The starting design is an antibody Fv modelled against a bacterial (2Fe-2S)-binding protein, where it sits over a helix and the neighbouring loops. Every structure and binding outcome described here is a computational prediction, not a measurement.

Target: MPKIEAETANGTVAFEAPKGNKLVLAIEDAGIDILHRCGGNARCTTCRVEILAGDPGEMGELERDRLAMESELADNVRLSCQIHINDDLKVRVINQASVRGMDAGPRPLED

Starting design: VH: EVKLQQSGAELVMPGASVKMSCKASGYTSDYYVMHWVKQRPGQGLEWIGAILPFVGITSYNQKFKGKATLTVDESSSTAYMQLSSLTSEDSAVYYCARRSSGLDYWGQGTTLTVSS VL: DIVMTQSQKFMSTSVGDRVSVTCKASQNIGSLRAWYQQKPGQSPKALIYSTSKRASGVPDRFTGSGSGTDFTLTISNVQSEDLAKYFCQQDKQLPLTFGGGTKLEIK

Backbone model:
């Protein structure tokens, strides 16, 4: 099972997630309050993570077009709702509900 | 089938404003970014900006800030671009374009002529 | 702004030939967003996404390659319907920018 290490505002959380799972859901199911305000549809960037290690897979066209609209994102930023876990990953969660003072949003759909 | 239908050609005087439309049909969701592109005769393509209809997020090429205003009417699936303070430099064909999963949808273009 | 340069403004070729259209970015963009084809009197049409991925319905004779700053659209077995202007596009940095275009004429 792929091993995920997520840096959060409250420290680093390590967990395992099944191959093929959406990263945003794996993070949320591990008890991390990652934002997903658009419900995982790549219409926002609140579910963004930095990829610190591992291969998140190729960026789909929807994700690429959405991230291209942002002027100051780091090169290693991905939308966790658009990543299906294939192997071990280390990520940094950028937006958390408790930190931002807002509701996380509708739970993204499973594939 | 996705189709983008743009409004007809415009002939306007310098200093005027114009608002052109791009009506989307053939799909059930507006999750995709709508881009606007300018092409002067015999020239390349110039990105004006983009709008994400559901949340109203816009992004503009700095060159067109103050010139172009992008809006959307979700009830009619229609995106709009308003160009203000028109000059001869604004004479061009204007396209709307939307991308979906490896497919590319462009409107037929709206020709704007600004005559003195 | 990232400038996309297509140094070949005009190319003339014959049916059956192999031609390469080049595009150079003013800084490292990693991957090219797209190559577009625009036939006379028509809207642009995407041929290649993300440097090398062919768009749906595009013939195998169109291929894309490159990385970093240098990108190439290759058309093998050129057909008469390939008469068009070809543009590259970057999406690494706002504003999104296009190359100036390469006009391909068929003898």
């Amino acid at each position: 099972m792929p091993k995920i290490e997520a840096e959060t505002a409250n420290g680093t959380v390590a967990f395992e997630a099944p191959k093929g799972n959406k990263l945003v859901l794996a993070i949320e199911d591990a008890g991390i309050d990652i934002l997903h305000r658009c419900g995982g549809n790549a219409r926002c960037t609140t579910c963004r993570v930095e990829i610190l290690a591992g291969d998140p897979g190729e960026m789909g066209e929807l994700e690429r077009d959405r991230l291209a609209m942002e002027s100051e994102l780091a090169d290693n930023v991905r939308l966790s709702c658009q990543i299906h876990i294939n192997d071990d990953l280390k990520v940094r969660v950028i937006n958390q509900a408790s930190v931002r003072g807002m509701d996380a949003g509708p739970r993204p759909l499973e594939d | 089938e996705v189709k983008l239908q743009q409004s007809g050609a415009e002939l306007v005087m310098p200093g005027a404003s114009v608002k052109m439309s791009c009506k989307a049909s053939g799909y059930t969701s507006d999750y995709y970014v709508m881009h606007w592109v300018k092409q002067r005769p015999g020239q390349g393509l110039e990105w004006i900006g983009a709008i994400l209809p559901f949340v109203g997020i816009t992004s503009y090429n700095q060159k067109f800030k103050g010139k172009a205003t992008l809006t959307v009417d979700e009830s009619s699936s229609t995106a709009y671009m308003q160009l203000s303070s028109l000059t001869s430099e604004d004479s061009a064909v204007y396209y709307c374009a939307r991308r979906s999963s490896g497919l590319d949808y462009w409107g037929q273009g709206t020709t704007l002529t600004v005559s003195s | 702004d990232i400038v996309m340069t297509q140094s070949q403004k005009f190319m003339s070729t014959s049916v059956g030939d192999r031609v390469s259209v080049t595009c150079k970015a003013s800084q490292n963009i990693g991957s090219l967003r797209a190559w577009y084809q625009q036939k006379p009197g028509q809207s642009p049409k995407a041929l290649i996404y993300s440097t090398s991925k062919r768009a749906s319905g595009v013939p195998d004779r169109f291929t894309g390659s490159g990385s970093g700053t240098d990108f190439t659209l290759t058309i093998s077995n050129v057909q008469s319907e390939d008469l068009a202007k070809y543009f590259c596009q970057q999406d690494k940095q706002l504003p999104l920018t296009f190359g100036g275009g390469t006009k391909l004429e068929i003898k």

Numbering is sequential along each chain. Binder residues are marked VH or VL, and unmarked residues belong to the target.

On the helix, VH Arg99 forms a salt bridge with Asp65, VL Arg33 pairs with Glu61 and Asp65, and VL Asp91 pairs with Arg64. VH Val33 and VH Ser59 rest against Met69. Beside the helix, VH Tyr31, VH Leu52 and VH Phe54 gather around the loop residue Arg43. Each trial mutates the template, meaning the best design so far.

## Trial 1

VH Tyr31 lies against Asn41 and Arg43, VH Pro53 has no lasting contact, and VH Val55 grazes Arg43. What follows from changing VH tyrosine 31 to phenylalanine, VH proline 53 to tyrosine and VH valine 55 to isoleucine?

The variant is a far poorer predicted binder, with no reliable placement on the target. Losing the proline may reshape the loop facing Arg43, though the three effects cannot be separated.

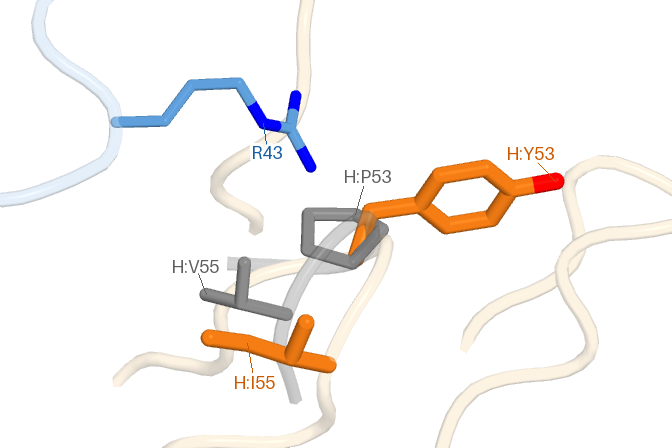
VH valine 55 to isoleucine and VH proline 53 to tyrosine are overlaid on the earlier pose near Arg43, with old side chains gray, new ones orange and target residues blue. Throughout, dashed lines are the polar contacts of just the one model drawn; a bond that most other predictions lack is treated as absent in the text.

## Trial 2

VH Phe54 leans on Arg43, while VL Arg33 bridges to Glu61 and Asp65 and touches the like-charged Arg64. How does the design respond to changing VH phenylalanine 54 to tyrosine and VL arginine 33 to lysine?

The modelled interface deteriorates sharply, leaving the pose uncertain. Both mutations are conservative, and the contacts do not reveal which is responsible.

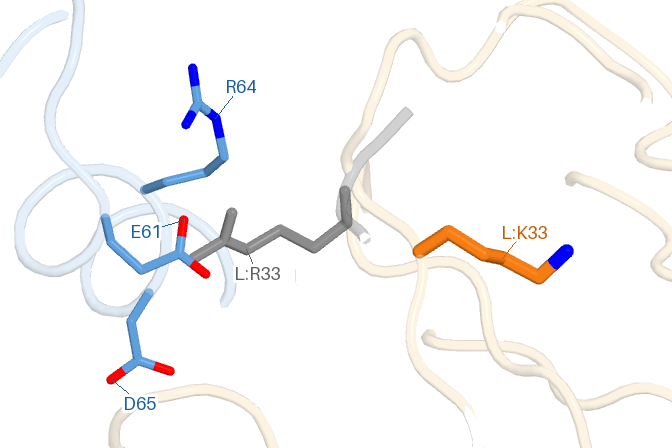
VL arginine 33 to lysine is shown with Glu61, Arg64 and Asp65.

## Trial 3

VL Leu32 only brushes Arg64, and VL Leu94 rests on Ser71. What happens on changing VL leucine 32 to phenylalanine and VL leucine 94 to histidine?

The modelled interface improves, and both mutations enter the template. VL Phe32 lies against Arg64, while VL His94 hydrogen-bonds to the Ala68 backbone and contacts Ala68 and Met69. An aromatic face suits arginine's flat, charged group, and histidine combines a ring with hydrogen bonding, so either may contribute.

Elsewhere, VH His35 gains a hydrogen bond to Asp65, VH Gly102 gains a backbone hydrogen bond to Glu61, and VH Arg99 now touches Arg64. VL Ser31 loses a hydrogen bond to Arg64, and VL Arg33 gives up its Glu61 salt bridge but escapes the like charge of Arg64.

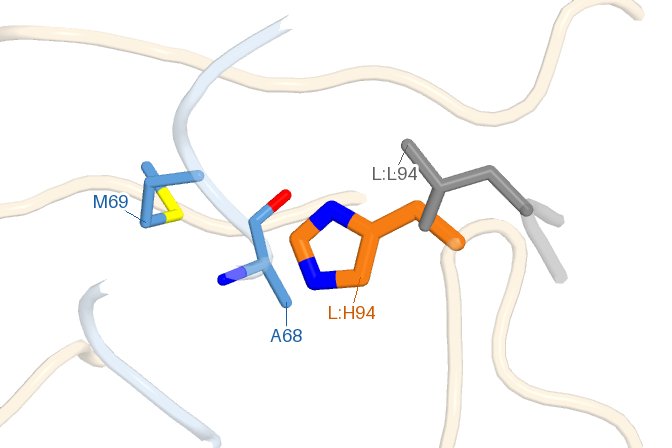
VL leucine 94 to histidine appears beside Ala68 and Met69, with the old binder overlaid on the new pose.

## Trial 4

VH Phe54 contacts Arg43, and VH Arg99 pairs with Glu61 and Asp65 while lying along Arg64. What is the effect of changing VH phenylalanine 54 to tyrosine and VH arginine 99 to serine?

By the model, this variant is much less likely to bind, and its position is unresolved. Short, neutral serine cannot replace the salt bridges, a plausible cause, although the tyrosine may also matter.

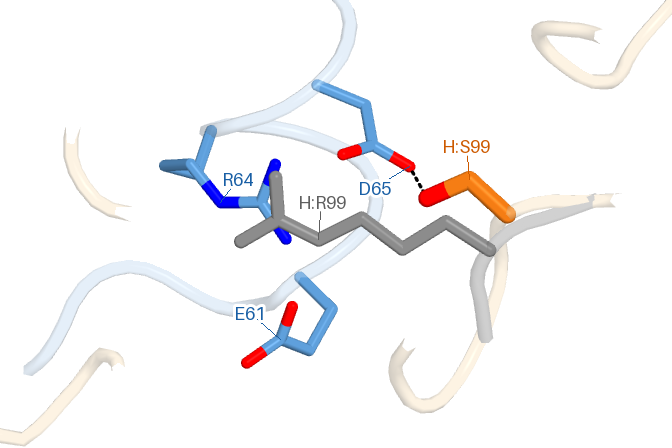
VH arginine 99 to serine is drawn with Glu61, Arg64 and Asp65.

## Trial 5

VH Val33 touches Asp65 and Met69, VH Arg99 bridges Glu61 and Asp65, and VH Ser100 skims Glu61. What comes of changing VH valine 33 to tyrosine, VH arginine 99 to lysine and VH serine 100 to tyrosine?

The modelled interaction gets much weaker, and no dependable pose emerges. Keeping the positive charge is not enough in this combination. Lysine may miss arginine's forked hydrogen bonding, or the bulky tyrosines may crowd the helix.

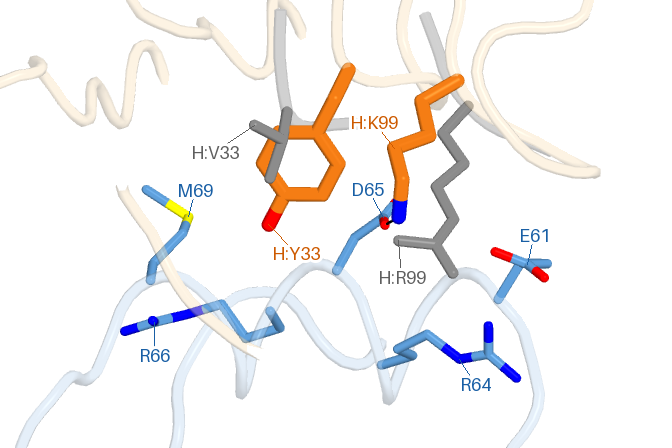
VH arginine 99 to lysine and VH valine 33 to tyrosine appear with Glu61, Arg64, Asp65, Arg66 and Met69.

## Trial 6

VH Arg99 pairs with Glu61 and Asp65, VH Ser100 just reaches Glu61, and VL Arg33 now has no consistent contact. How does the design fare on changing VH arginine 99 to serine, VH serine 100 to glycine and VL arginine 33 to leucine?

It becomes a much poorer predicted binder that cannot be placed with confidence. Removing two positive charges near the acidic residues probably costs attraction, and glycine may loosen the loop.

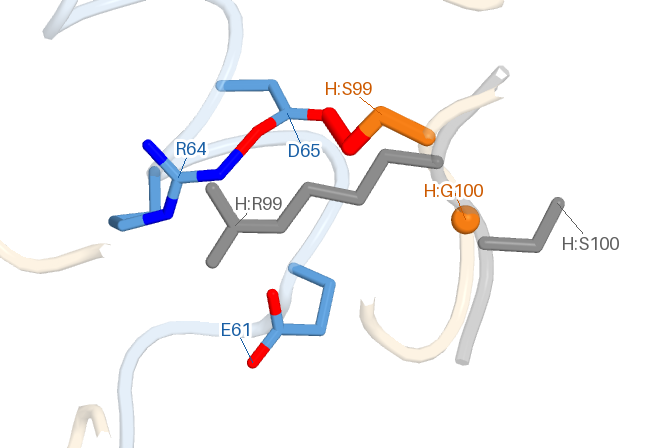
VH arginine 99 to serine and VH serine 100 to glycine are shown near Glu61, Arg64 and Asp65.

## Trial 7

VH Ala50 touches Met69, VL Ser50 hydrogen-bonds to Glu61, and VL His94 contacts Met69 and bonds to the Ala68 backbone. What results from changing VH alanine 50 to valine, VL serine 50 to lysine and VL histidine 94 to isoleucine?

Binding is far less likely, by the model, and the arrangement is unclear. Isoleucine's side chain cannot hydrogen-bond, and the other two mutations enlarge small residues already touching the target, so lost bonding or crowding could be responsible.

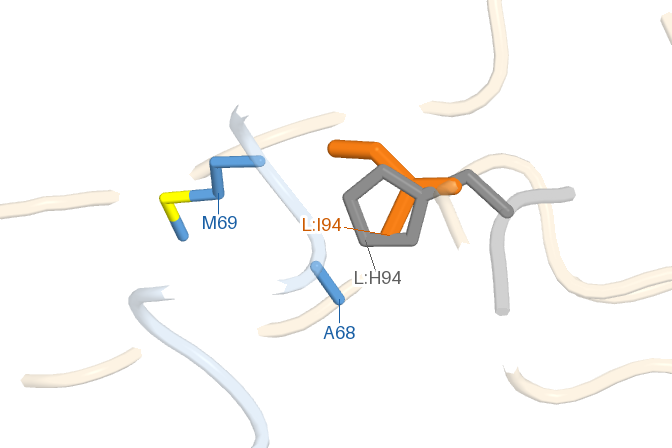
VL histidine 94 to isoleucine is drawn beside Ala68 and Met69.

## Trial 8

VH Arg99 engages Glu61 and Asp65, while VL Lys53 makes only glancing contact with Glu58. What happens on changing VH arginine 99 to leucine and VL lysine 53 to leucine?

The modelled interface deteriorates badly, with no trustworthy pose. Leucine offers hydrocarbon bulk but nothing to satisfy a carboxylate. Given its closer contacts, the arginine seems the greater loss.

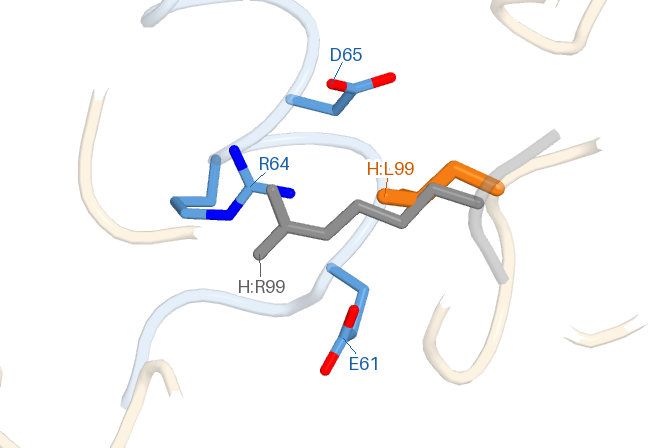
VH arginine 99 to leucine appears with Glu61, Arg64 and Asp65.

## Trial 9

VH Val33 rests on Asp65 and Met69, VH Ile57 touches Met69, and VL Lys92 bonds to Arg64 through its backbone. What follows from changing VH valine 33 to isoleucine, VH isoleucine 57 to glutamine and VL lysine 92 to leucine?

The result is a better predicted binder, and all three mutations join the template. VH Ile33 keeps the old contacts and also reaches Arg66. VH Gln57 hydrogen-bonds to Arg66 and Glu70, as suits an amide that both accepts and donates. VL Leu92 retains the backbone bond and settles against Arg64, perhaps more easily without lysine's charge. Any of these may underlie the gain.

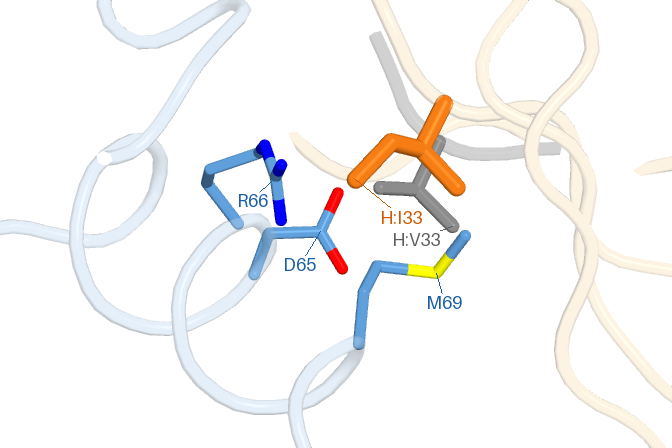
VH valine 33 to isoleucine is shown with Asp65, Arg66 and Met69.

## Trial 10

VH Ile33 sits against Asp65, Arg66 and Met69, and the backbone of VH Gly102 bonds to Glu61. What is the effect of changing VH isoleucine 33 to glutamate and VH glycine 102 to histidine?

The modelled interaction becomes far weaker, and the new contacts cannot be read reliably. Glutamate may be repelled by Asp65, while histidine may not fit where glycine approaches the helix.

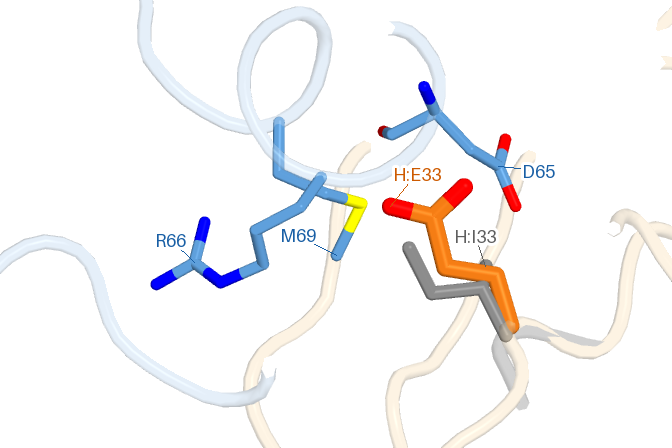
VH isoleucine 33 to glutamate is overlaid on the earlier pose near Asp65, Arg66 and Met69.

## Trial 11

VH Phe54 contacts Cys38 and Arg43, VH Arg99 bridges Glu61 and Asp65, and VH Gly102 bonds to Glu61. What comes of changing VH phenylalanine 54 to tryptophan, VH arginine 99 to tyrosine and VH glycine 102 to serine?

The model finds this variant much less likely to bind and gives it no firm position. Tyrosine cannot form salt bridges, and the added bulk at the other positions may compound that loss.

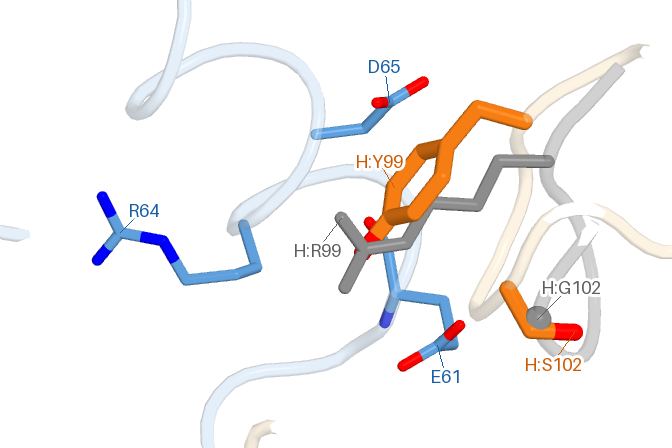
VH arginine 99 to tyrosine and VH glycine 102 to serine are overlaid on the earlier pose with Glu61, Arg64 and Asp65.

## Trial 12

VH Asp30 forms a salt bridge with Arg43, VH Ser100 grazes Glu61, and VH Gly102 bonds to that same glutamate. How does the design respond to changing VH aspartate 30 to leucine, VH serine 100 to proline and VH glycine 102 to asparagine?

A far poorer predicted binder results, its pose in doubt. Leucine removes a charge pair, and adding proline while losing glycine may bend the loop away from Glu61.

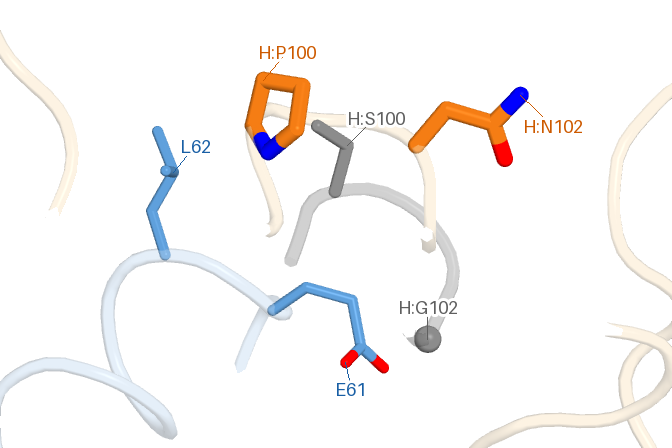
VH serine 100 to proline and VH glycine 102 to asparagine are drawn with Glu61 and Leu62.

## Trial 13

VH His35 hydrogen-bonds to Asp65, VH Gln57 bonds to Arg66 and Glu70, and VH Thr58 brushes Met69. What results from changing VH histidine 35 to isoleucine, VH glutamine 57 to histidine and VH threonine 58 to isoleucine?

The modelled interface deteriorates greatly and has no well-defined geometry. Asp65 loses a polar partner, and a rigid histidine ring may not reproduce glutamine's bonds.

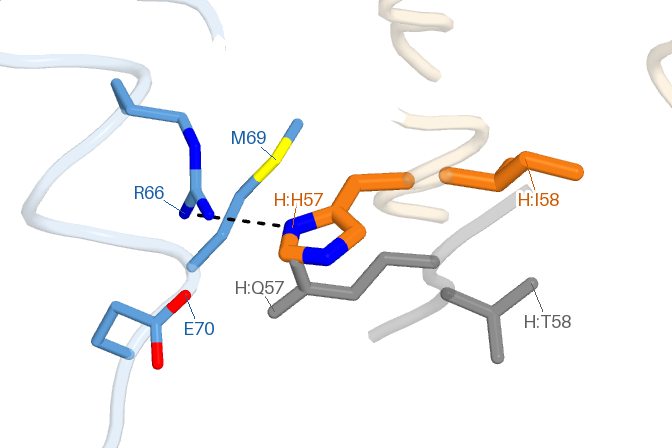
VH glutamine 57 to histidine and VH threonine 58 to isoleucine appear with Arg66, Met69 and Glu70.

## Trial 14

VH Phe54 lies against Cys38 and Arg43, and VH Arg99 pairs with Glu61 and Asp65 while touching Arg64. What happens in this template on changing VH phenylalanine 54 to tyrosine and VH arginine 99 to serine?

The modelled interaction gets much weaker, as in trial 4, but here the contacts can be read. VH Tyr54 touches Arg43 but not Cys38. VH Ser99 hydrogen-bonds to Asp65, yet both salt bridges are gone, as is the bond from VH Gly102 to Glu61. The looser hold on the acidic pair is a likely cause, though neither mutation is tested alone.

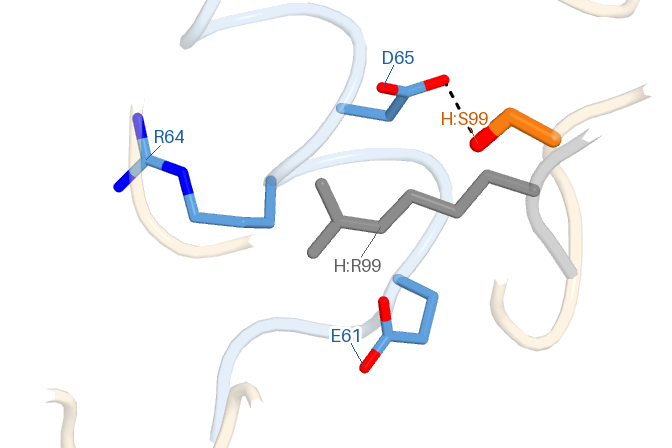
VH arginine 99 to serine is shown beside Glu61, Arg64 and Asp65.

## Trial 15

VH Tyr31 leans on Arg43, and VH Ile33 meets Asp65, Arg66 and Met69. What follows from changing VH tyrosine 31 to leucine and VH isoleucine 33 to proline?

By the model, binding becomes far less likely, with no convincing placement. Leucine lacks an aromatic face for Arg43, and proline may distort the loop while covering less of the helix.

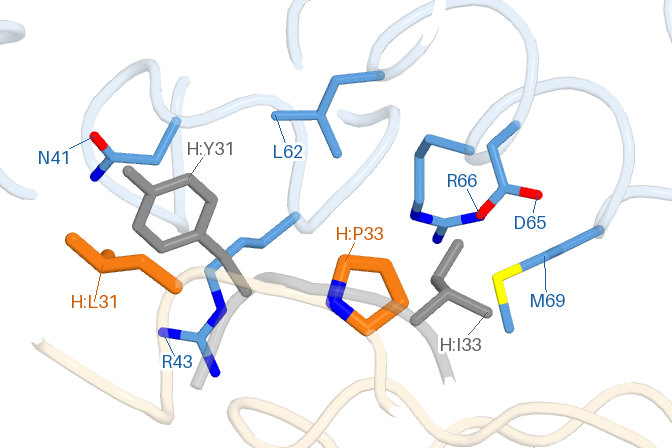
VH isoleucine 33 to proline and VH tyrosine 31 to leucine appear among target residues including Arg43, Asp65, Arg66 and Met69.

## Trial 16

VH Tyr31 contacts Arg43, and VH Arg99 bridges Glu61 and Asp65. How does the design fare on changing VH tyrosine 31 to threonine and VH arginine 99 to alanine?

It is a much poorer predicted binder, and its pose is unsettled. Shortening both side chains probably removes support from the target's loop and helix at once.

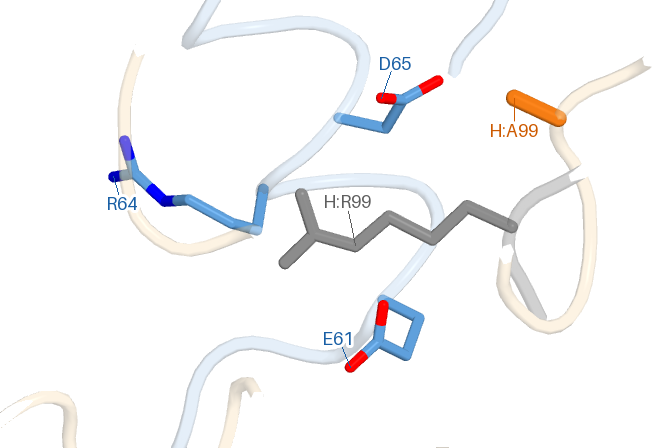
VH arginine 99 to alanine is drawn near Glu61, Arg64 and Asp65.

## What the predictions favor

The best design carries the mutations of trials 3 and 9: VL Phe32, VL Leu92, VL His94, VH Ile33 and VH Gln57. It is a far better predicted binder than the start, with an interface modelled at moderate confidence.

Best design: VH: EVKLQQSGAELVMPGASVKMSCKASGYTSDYYIMHWVKQRPGQGLEWIGAILPFVGQTSYNQKFKGKATLTVDESSSTAYMQLSSLTSEDSAVYYCARRSSGLDYWGQGTTLTVSS VL: DIVMTQSQKFMSTSVGDRVSVTCKASQNIGSFRAWYQQKPGQSPKALIYSTSKRASGVPDRFTGSGSGTDFTLTISNVQSEDLAKYFCQQDLQHPLTFGGGTKLEIK

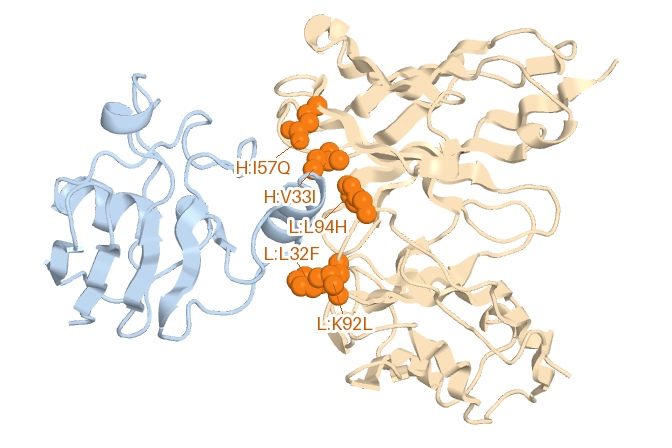
The whole complex is shown with the target pale blue, the binder pale orange and side chains that differ from the start as orange spheres.

The predictions favor a positive charge and hydrogen-bond donors facing Glu61 and Asp65. VH Arg99 spans both, supported by VH His35, VL Ser50 and the backbone of VH Gly102. Every variant replacing that arginine or glycine fares far worse, though always alongside other mutations.

Around Arg64, the favored side chains are uncharged and hydrophobic, as in VL Phe32 and VL Leu92. Farther along the helix, branched, nonpolar VH Ile33 covers Arg66 and Met69, while polar groups supply hydrogen bonds: VL His94 to the Ala68 backbone, and VH Gln57 to Arg66 and Glu70. Arg43 is met by an acid, VH Asp30, and the rings of VH Tyr31 and VH Phe54.

Because the mutations come in groups, the cautions are inferences. The predictions argue against removing charged or polar partners from Glu61 and Asp65, placing an acid near Asp65, moving prolines into or out of the contact loops, and adding much bulk at small residues facing the helix.